# Substitutions in a minibinder against an archaeal bis(5'-nucleosyl)-tetraphosphatase

The target is bis(5'-nucleosyl)-tetraphosphatase [asymmetrical], from Archaea.

Target sequence: MTMNEYFLQRVMETSCGVVLVNYGTVLLLQYPQGHWDLPKGHVEGDDADRHSTMLRELEEETGIADVALLDGFEQRTEYSFRHKGKRKEKQVYWYIAETDVIEVQLSHEHRGYLWLDWDQALDTITHDETRAVVRAAQRFVQLNGRQ

Starting binder sequence: NKEQEREIIFQAKALIAHMAEVVPFIIEKQKEAGKSDEEIREKLQKILKYYLNDIRKLFKQNGMSDELMEVFLAELRSLHEEVVEEYMNQQ

Structure prediction before any mutation:
């Protein structure tokens, strides 16, 4: 491992997020900056694993806890940016879950939410990296015969 | 402004569409659980109240006109009734 590789590993920020499906629609949240994205949040020291991070963040952001995680789907996206002259990386691990819960209790941080069909979700998502995750999730759901 | 107004209208339409997708599945699940028509209709009214309140919050929080809000509330009620009657009469 080179010193460059070690340095990049030391500044990696990790979040976990979810493509949450409800009756053929996908949940998007409007973040404070106005963009539309999937529910996600940072890994914390008390999280047992990345699934635990995703579930905790989903409940914190939406009040939704009654979900069924779909086995066999995991995607990783990353961003890089500069902070104080240093290259930093942010990565997100993405999962799929299904829910019958329709009521969303948004955290104070979010400006709004949408349940959109797959095509509308793809059109509404701001970031290309997240859009690619939703495409992969759509295909996975179709192949596995879920909602 | 006009772009902001269009965004709120899109969100309201999405809420109405989501309700139309959810209602048939709720009816099916309730029938499978052996619920009476009266019990199912009571649950569907609670669901309607949720969507009505969510549209009101959306419009109020974004300064949308009361006149426009009432148009979307009426559309929601009308579609809810139509979908409920359609699916409650199925076997």
């Amino acid at each position: 491992m080179t010193m460059n590789e070690y340095f990049l590993q030391r500044v990696m920020e990790t979040s976990c997020g979810v493509v949450l499906v409800n009756y053929g629609t996908v949940l998007l949240l409007q973040y404070p900056q106005g963009h539309w994205d999937l529910p996600k949040g940072h890994v914390e020291g008390d999280d047992a694993d990345r699934h635990s991070t995703m579930l905790r963040e989903l409940e914190e952001e939406t009040g939704i806890a009654d979900v069924a995680l779909l086995d066999g789907f995991e995607q990783r996206t990353e961003y890089s940016f500069r902070h104080k002259g240093k290259r930093k990386e942010k990565q997100v691990y993405w999962y799929i879950a299904e829910t019958d819960v329709i009521e969303v209790q948004l955290s104070h941080e979010h400006r709004g939410y949408l349940w959109l069909d797959w095509d509308q979700a793809l059109d509404t998502i701001t970031h290309d990296e997240t859009r690619a995750v939703v495409r992969a999730a759509q295909r996975f759901v179709q192949l596995n015969g879920r909602q | 402004n006009k772009e902001q107004e269009r965004e709120i209208i899109f969100q309201a339409k999405a809420l109405i569409a989501h309700m139309a997708e959810v209602v048939p599945f709720i009816i099916e699940k309730q029938k499978e659980a052996g619920k009476s028509d009266e019990e199912i209709r009571e649950k569907l009214q609670k669901i309607l109240k949720y969507y009505l309140n969510d549209i009101r919050k959306l419009f109020k929080q974004n300064g949308m006109s009361d006149e426009l809000m009432e148009v979307f509330l009426a559309e929601l009620r009308s579609l809810h009734e139509e979908v409920v009657e359609e699916y409650m009469n199925q076997q």

Every structure and binding effect described here is a computed prediction, not a measurement.

## 1. p.Leu15His

The first mutant replaces Leu15, in the binder's first helix, with histidine. The leucine rests against target Tyr113. The thing to know about p.Leu15His is that it greatly strengthens the predicted interaction, so this mutant becomes the incumbent, the best design so far and the base for further substitutions.

His15 keeps the Tyr113 packing, hydrogen-bonds to that residue's backbone and also reaches target Leu114. The likely advantage is a flat ring that can lie against hydrophobic side chains while offering polar nitrogens to the target's strand.

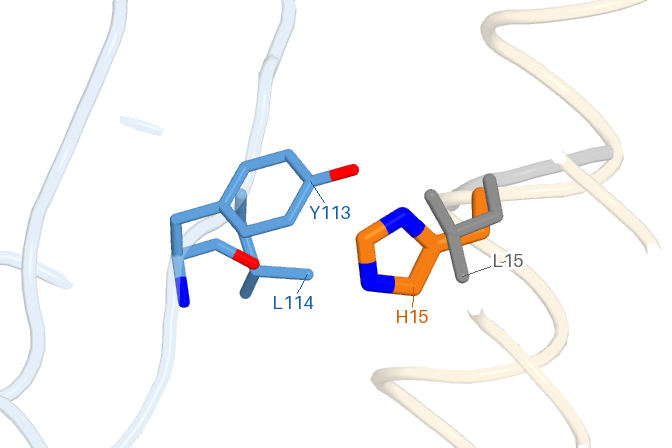
The p.Leu15His site, with the old side chain in gray, the new one in orange, and target Tyr113 and Leu114 in blue. The close-ups each come from a single predicted structure, whose polar contacts are dashed; the text follows the consensus of the predictions, so the two can differ.

## 2. p.Val71Ala

Binder Val71, in the third helix, has no lasting contact with the target and is trimmed to alanine. Predicted binding after p.Val71Ala is about the same, and the incumbent stays.

Ala71 does not engage the target either. Losing two methyl groups outside the interface probably matters little to binding, though this does not establish its effect on the binder's stability.

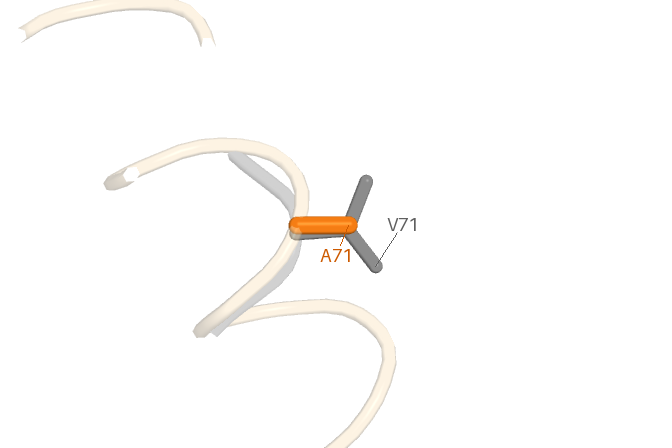
The p.Val71Ala site, with no target residue near enough to draw.

## 3. p.Lys29Arg

Lys29, in the binder's first helix, lies against target Asp100 and forms a salt bridge with it. This mutant puts arginine there. Computed affinity after p.Lys29Arg is essentially unchanged, so lysine is kept.

Arg29 preserves the salt bridge and now leans on target Tyr23. Either positive side chain seems able to serve the aspartate, and the tyrosine contact brings no evident gain.

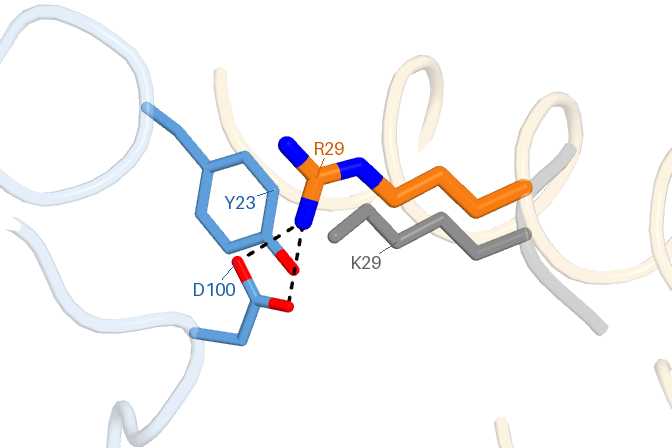
The p.Lys29Arg substitution beside target Tyr23 and Asp100.

## 4. p.Glu21Gln

Binder Glu21, in the first helix, only grazes target Tyr23. Glutamine keeps its shape but removes its charge. In the predictions, p.Glu21Gln appears to boost binding, and the new incumbent carries both His15 and Gln21.

Gln21 hydrogen-bonds to the backbone of target Tyr23. An amide can donate a hydrogen bond where a charged carboxylate cannot. The gain could come from that bond, from removing the negative charge, or from both.

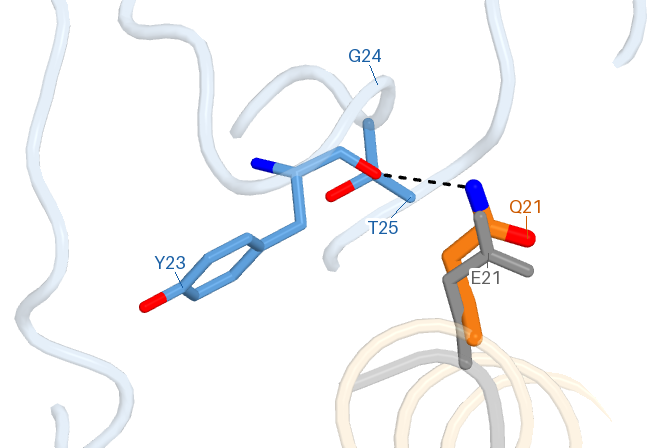
The p.Glu21Gln substitution with target Tyr23, Gly24 and Thr25.

## 5. p.Ala14Leu

Ala14, in the binder's first helix, sits just within reach of target Leu114, Trp115 and Leu116. Leucine adds branched hydrophobic bulk. The binder with p.Ala14Leu is predicted to underperform the incumbent, and alanine stays.

Leu14 meets both target leucines, and binder Ile47 gains contact with target Ile102, but binder Phe10 loses its hold on target Leu114. One reading is that the new side chain crowds its neighbor a helical turn away, so that filling one space disturbs another.

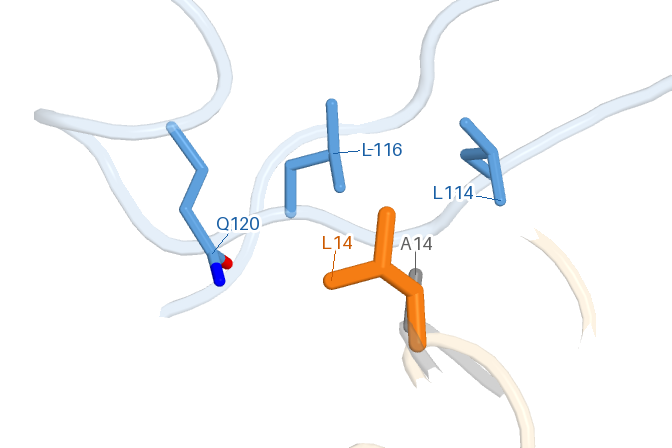
The p.Ala14Leu substitution facing target Leu114, Leu116 and Gln120.

## 6. p.Phe25Gln

Binder Phe25, in the first helix, lays its ring against target Tyr23. Here it becomes a polar glutamine. The point about p.Phe25Gln is that it leaves the modelled interaction much as it was, so it is not adopted.

Gln25 still contacts Tyr23 and adds a hydrogen bond to its backbone. Binder Ile26 also reaches that tyrosine, and binder His18 gains a hydrogen bond to target Thr25. These additions may offset the lost ring, or the ring may contribute little to begin with.

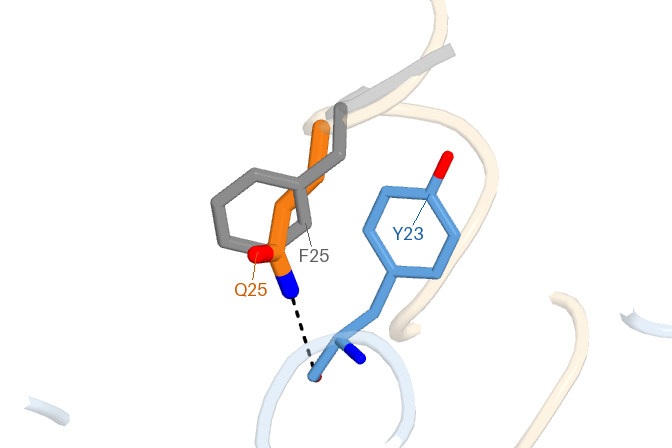
The p.Phe25Gln substitution next to target Tyr23.

## 7. p.Phe10Trp

Phe10, early in the binder's first helix, touches target Leu114. Tryptophan supplies a larger aromatic surface. Binding after p.Phe10Trp is, as predicted here, roughly unchanged, and Phe10 remains.

Trp10 spreads across target Trp36, Leu114, Leu116 and Thr124. This mostly hydrophobic patch apparently has room for the bigger ring, but the contacts do not explain why the wider coverage earns nothing.

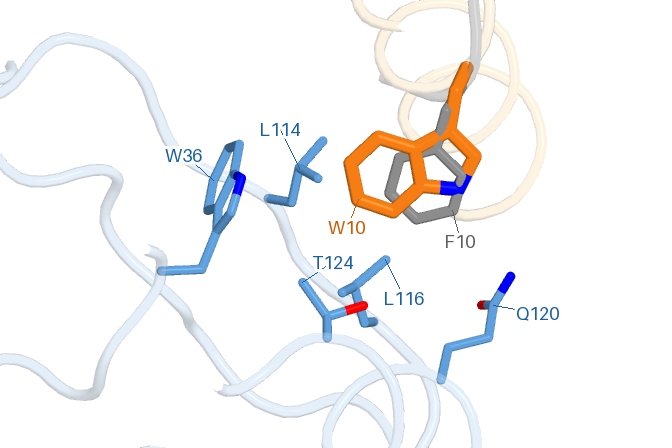
The p.Phe10Trp substitution among target Trp36, Leu114, Leu116, Gln120 and Thr124.

## 8. p.Glu75Ala

Binder Glu75, in the third helix, makes no persistent contact with the target. Alanine removes its charge and most of its length. Expected affinity after p.Glu75Ala is about level, and the incumbent stands.

Ala75 likewise stays clear of the target. As at position 71, the simplest inference is that this part of the third helix has little role in recognition.

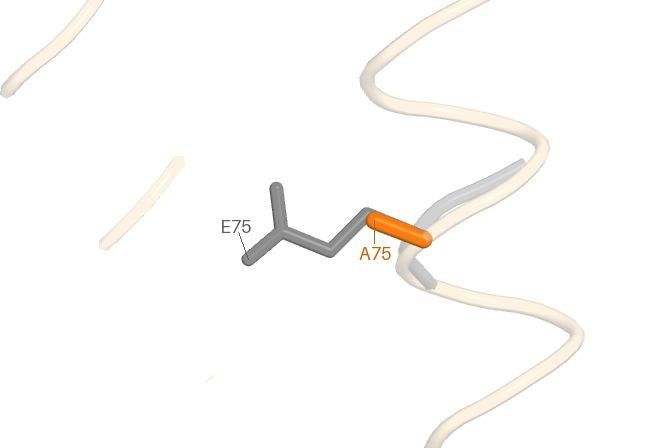
The p.Glu75Ala site, where no target residue lies close enough to be shown.

## 9. p.Gln21Lys

This mutant exchanges binder Gln21, which hydrogen-bonds to the backbone of target Tyr23, for a positively charged lysine. By the computation, p.Gln21Lys appears neutral for binding, and glutamine is retained.

Lys21 loses the hydrogen bond and merely brushes target Tyr23, Gly24, Thr25 and Asp117. Since the bond can go without clear cost, the earlier gain here may owe more to removing glutamate, whose charge could be unwelcome near target Asp117.

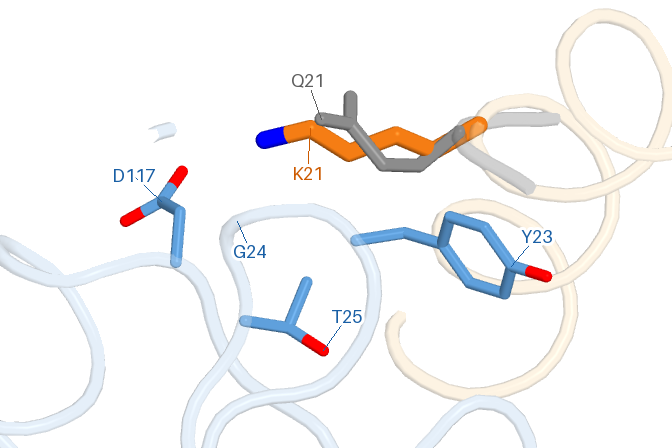
The p.Gln21Lys substitution with target Tyr23, Gly24, Thr25 and Asp117.

## 10. p.His18Val

His18, midway along the binder's first helix, hydrogen-bonds to target Asn22 and nestles against target Thr25 and Trp115. Its replacement, valine, is shorter and nonpolar. The binder with p.His18Val falls far below the incumbent in predicted binding and is set aside.

Val18 keeps only the Trp115 contact. Its side chain cannot form hydrogen bonds, and it no longer reaches Thr25. Those losses probably account for much of the drop, although valine's weak preference for helices could add to it.

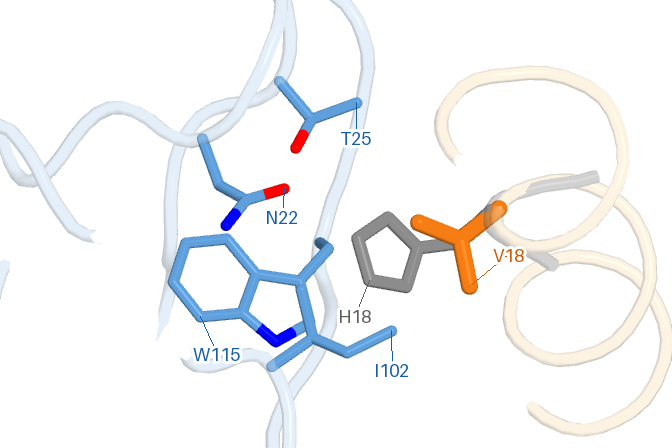
The p.His18Val substitution amid target Asn22, Thr25, Ile102 and Trp115.

## 11. p.Gln21Thr

Binder Gln21, with its hydrogen bond to the target Tyr23 backbone, now gives way to a short, uncharged threonine. What matters about p.Gln21Thr is that it leaves the predicted interaction more or less alone. Gln21 stays.

Thr21 makes only glancing contact with target Tyr23 and Thr25. Glutamine, lysine and threonine differ in length and bonding yet perform alike, which supports the idea that their shared merit is the absence of negative charge.

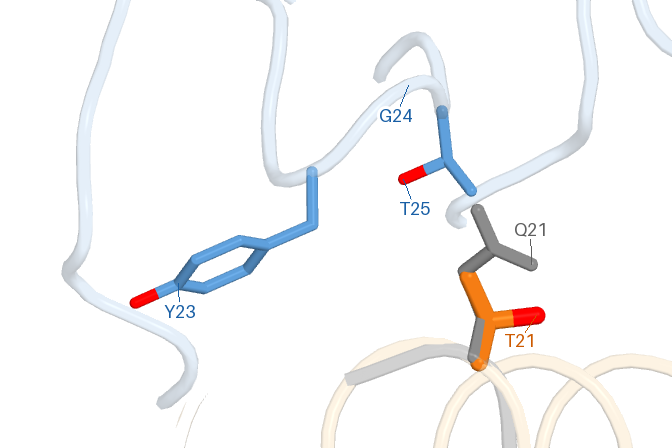
The p.Gln21Thr substitution near target Tyr23, Gly24 and Thr25.

## 12. p.Phe25Ser

The ring of binder Phe25, which rests on target Tyr23, is replaced by serine's small hydroxyl group. Modelled binding after p.Phe25Ser looks about the same, and the incumbent is kept.

Ser25 still touches Tyr23, while binder His18 and Ile47 pick up contacts with target Ile102. With both glutamine and serine tolerated, position 25 seems not to need an aromatic ring, even though it faces one.

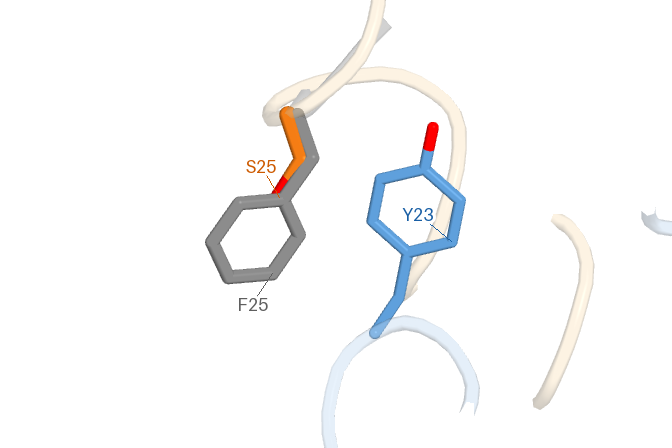
The p.Phe25Ser substitution alongside target Tyr23.

## 13. p.Gln11Leu

Gln11, in the binder's first helix, lies against target Trp36 and Leu114. Leucine trades its amide for a hydrocarbon branch. Predicted affinity after p.Gln11Leu is sharply reduced, so glutamine stays.

Leu11 touches the same target residues. Elsewhere, binder His15 loses contact with target Leu114, and binder His18 gains a hydrogen bond to target Thr25. Disturbing His15 may contribute, but these modest shifts do not fully explain so large a loss. Hydrophobic neighbors are no guarantee that a hydrophobic replacement will suit.

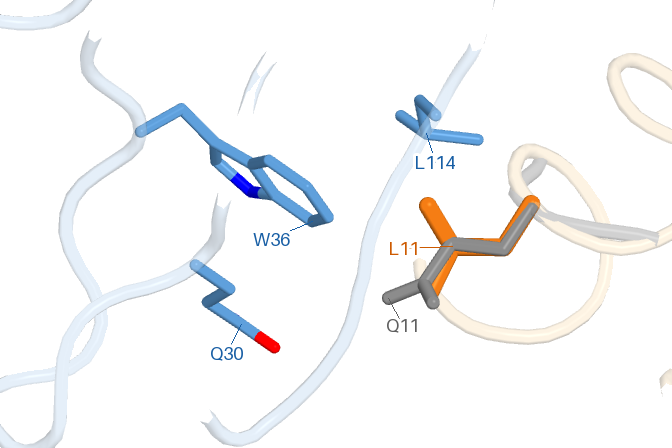
The p.Gln11Leu substitution with target Gln30, Trp36 and Leu114.

## 14. p.His15Gln

In the incumbent, binder His15 packs against target Tyr113 and Leu114, although the backbone hydrogen bond seen in the first mutant is no longer evident. Glutamine offers polarity without a ring. In the model, p.His15Gln appears to compromise binding, and histidine is retained.

Gln15 contacts and hydrogen-bonds to Tyr113 but lets go of Leu114, while binder His18 gains contact with target Ile102. Leucine and glutamine both miss Leu114 and both fare worse than histidine, suggesting that spanning the two target residues matters more than a hydrogen bond.

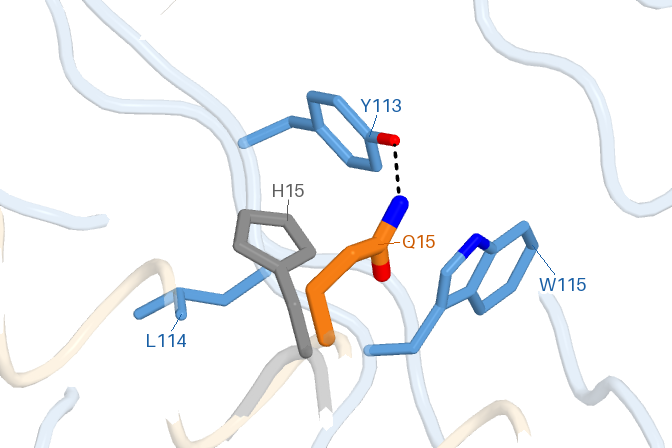
The p.His15Gln substitution beside target Tyr113, Leu114 and Trp115.

## 15. p.Val22Leu

Val22, in the binder's first helix, contacts the target loop residues Tyr23 and Ile102. Leucine is similarly hydrophobic and one carbon larger. The binder with p.Val22Leu is expected to bind less well than the incumbent and is not carried forward.

Leu22 keeps both partners, and binder His18 and Ile47 gain contacts with target Ile102. The contacts alone do not account for the decline. Possibly the space between these loops suits compact valine and takes leucine only with strain.

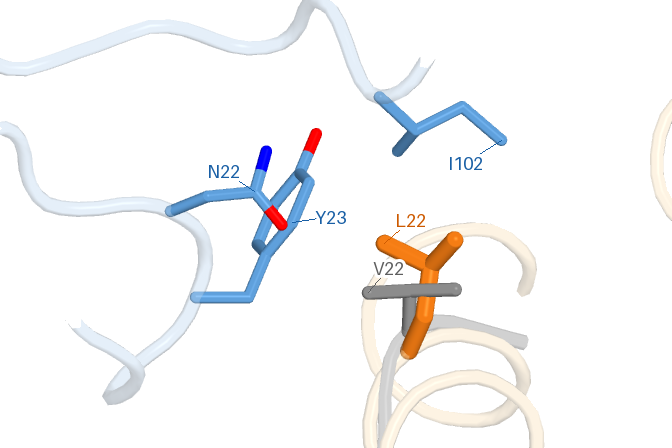
The p.Val22Leu substitution near target Asn22, Tyr23 and Ile102.

## 16. p.Phe10Leu

Binder Phe10, whose ring meets target Leu114, is changed to the smaller, nonaromatic leucine. The thing to note about p.Phe10Leu is that it weakens the computed interaction, so phenylalanine stays.

Leu10 has no stable contact with the target, and new contacts from binder His18 and Ile47 to target Ile102 do not make up the difference. Because tryptophan is tolerated and leucine is not, this position probably needs the reach or flat face of an aromatic side chain.

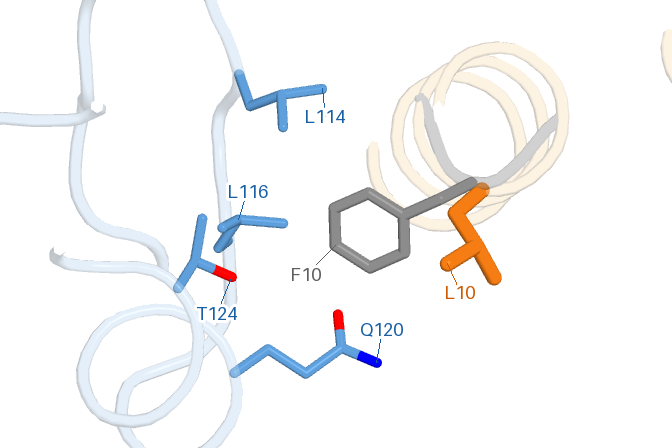
The p.Phe10Leu substitution with target Leu114, Leu116, Gln120 and Thr124.

## 17. p.Ala14Met

Binder Ala14, which lightly skims target Leu114, Trp115 and Leu116, is replaced by long, unbranched methionine. Predicted binding after p.Ala14Met is little changed, and the incumbent keeps alanine.

Met14 settles against target Leu114, Leu116 and Gln120 without costing binder Phe10 its contact. Its flexibility may let it fit where branched leucine interferes, though the added packing offers no clear advantage over alanine.

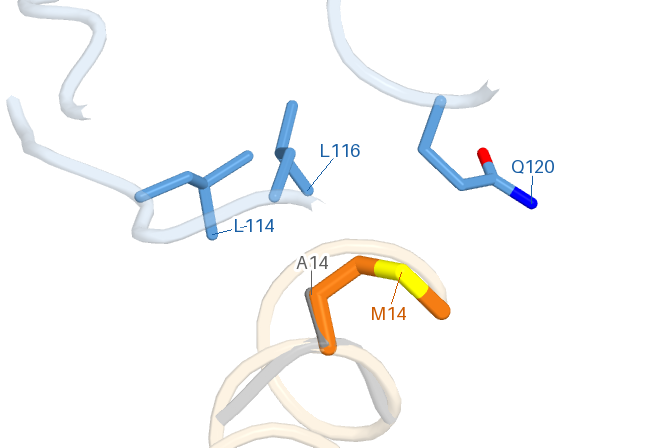
The p.Ala14Met substitution facing target Leu114, Leu116 and Gln120.

## The final design

The best design overall is the fourth mutant, which carries p.Leu15His/p.Glu21Gln. It is predicted to bind far better than the starting binder, and its interface is modelled with confidence.

Final binder sequence: NKEQEREIIFQAKAHIAHMAQVVPFIIEKQKEAGKSDEEIREKLQKILKYYLNDIRKLFKQNGMSDELMEVFLAELRSLHEEVVEEYMNQQ

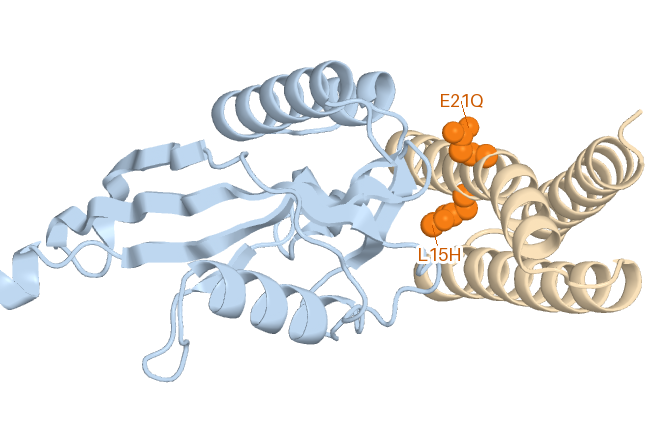
The final complex, with the target in pale blue, the binder in pale orange, and the substituted His15 and Gln21 side chains as orange spheres.

## What this target wants from a binder

The predictions favor a first helix that fits closely against the target strand from Tyr113 to Trp115 and the loops nearby. They favor an aromatic residue at binder position 10 to reach target Leu114, and glutamine at 11 against target Trp36 and Leu114. Histidine is preferred at 15, where it spans target Tyr113 and Leu114, and at 18, where it combines packing with a hydrogen bond to target Asn22. Compact valine suits position 22, against target Tyr23 and Ile102.

Other binder positions look more permissive. Position 21 accepts glutamine, lysine or threonine, 14 takes alanine or methionine, and 25 takes phenylalanine, glutamine or serine. Either lysine or arginine at 29 pairs with target Asp100. In the binder's second helix, Tyr50 and Tyr51 cover target Ile102, Tyr50 hydrogen-bonds to the backbone of target Val104, and Tyr50 and Asp54 both hydrogen-bond to target Tyr113. No mutant tests how much these second-helix residues contribute.

The predictions argue most strongly against leucine at binder position 11 and valine at 18, and for histidine over leucine at 15. They also disfavor glutamine at 15, glutamate at 21, and leucine at 10, 14 or 22. Across these mutants, predicted binding seems to depend more on matching shape and polarity at each position than on adding hydrophobic bulk or extra contacts.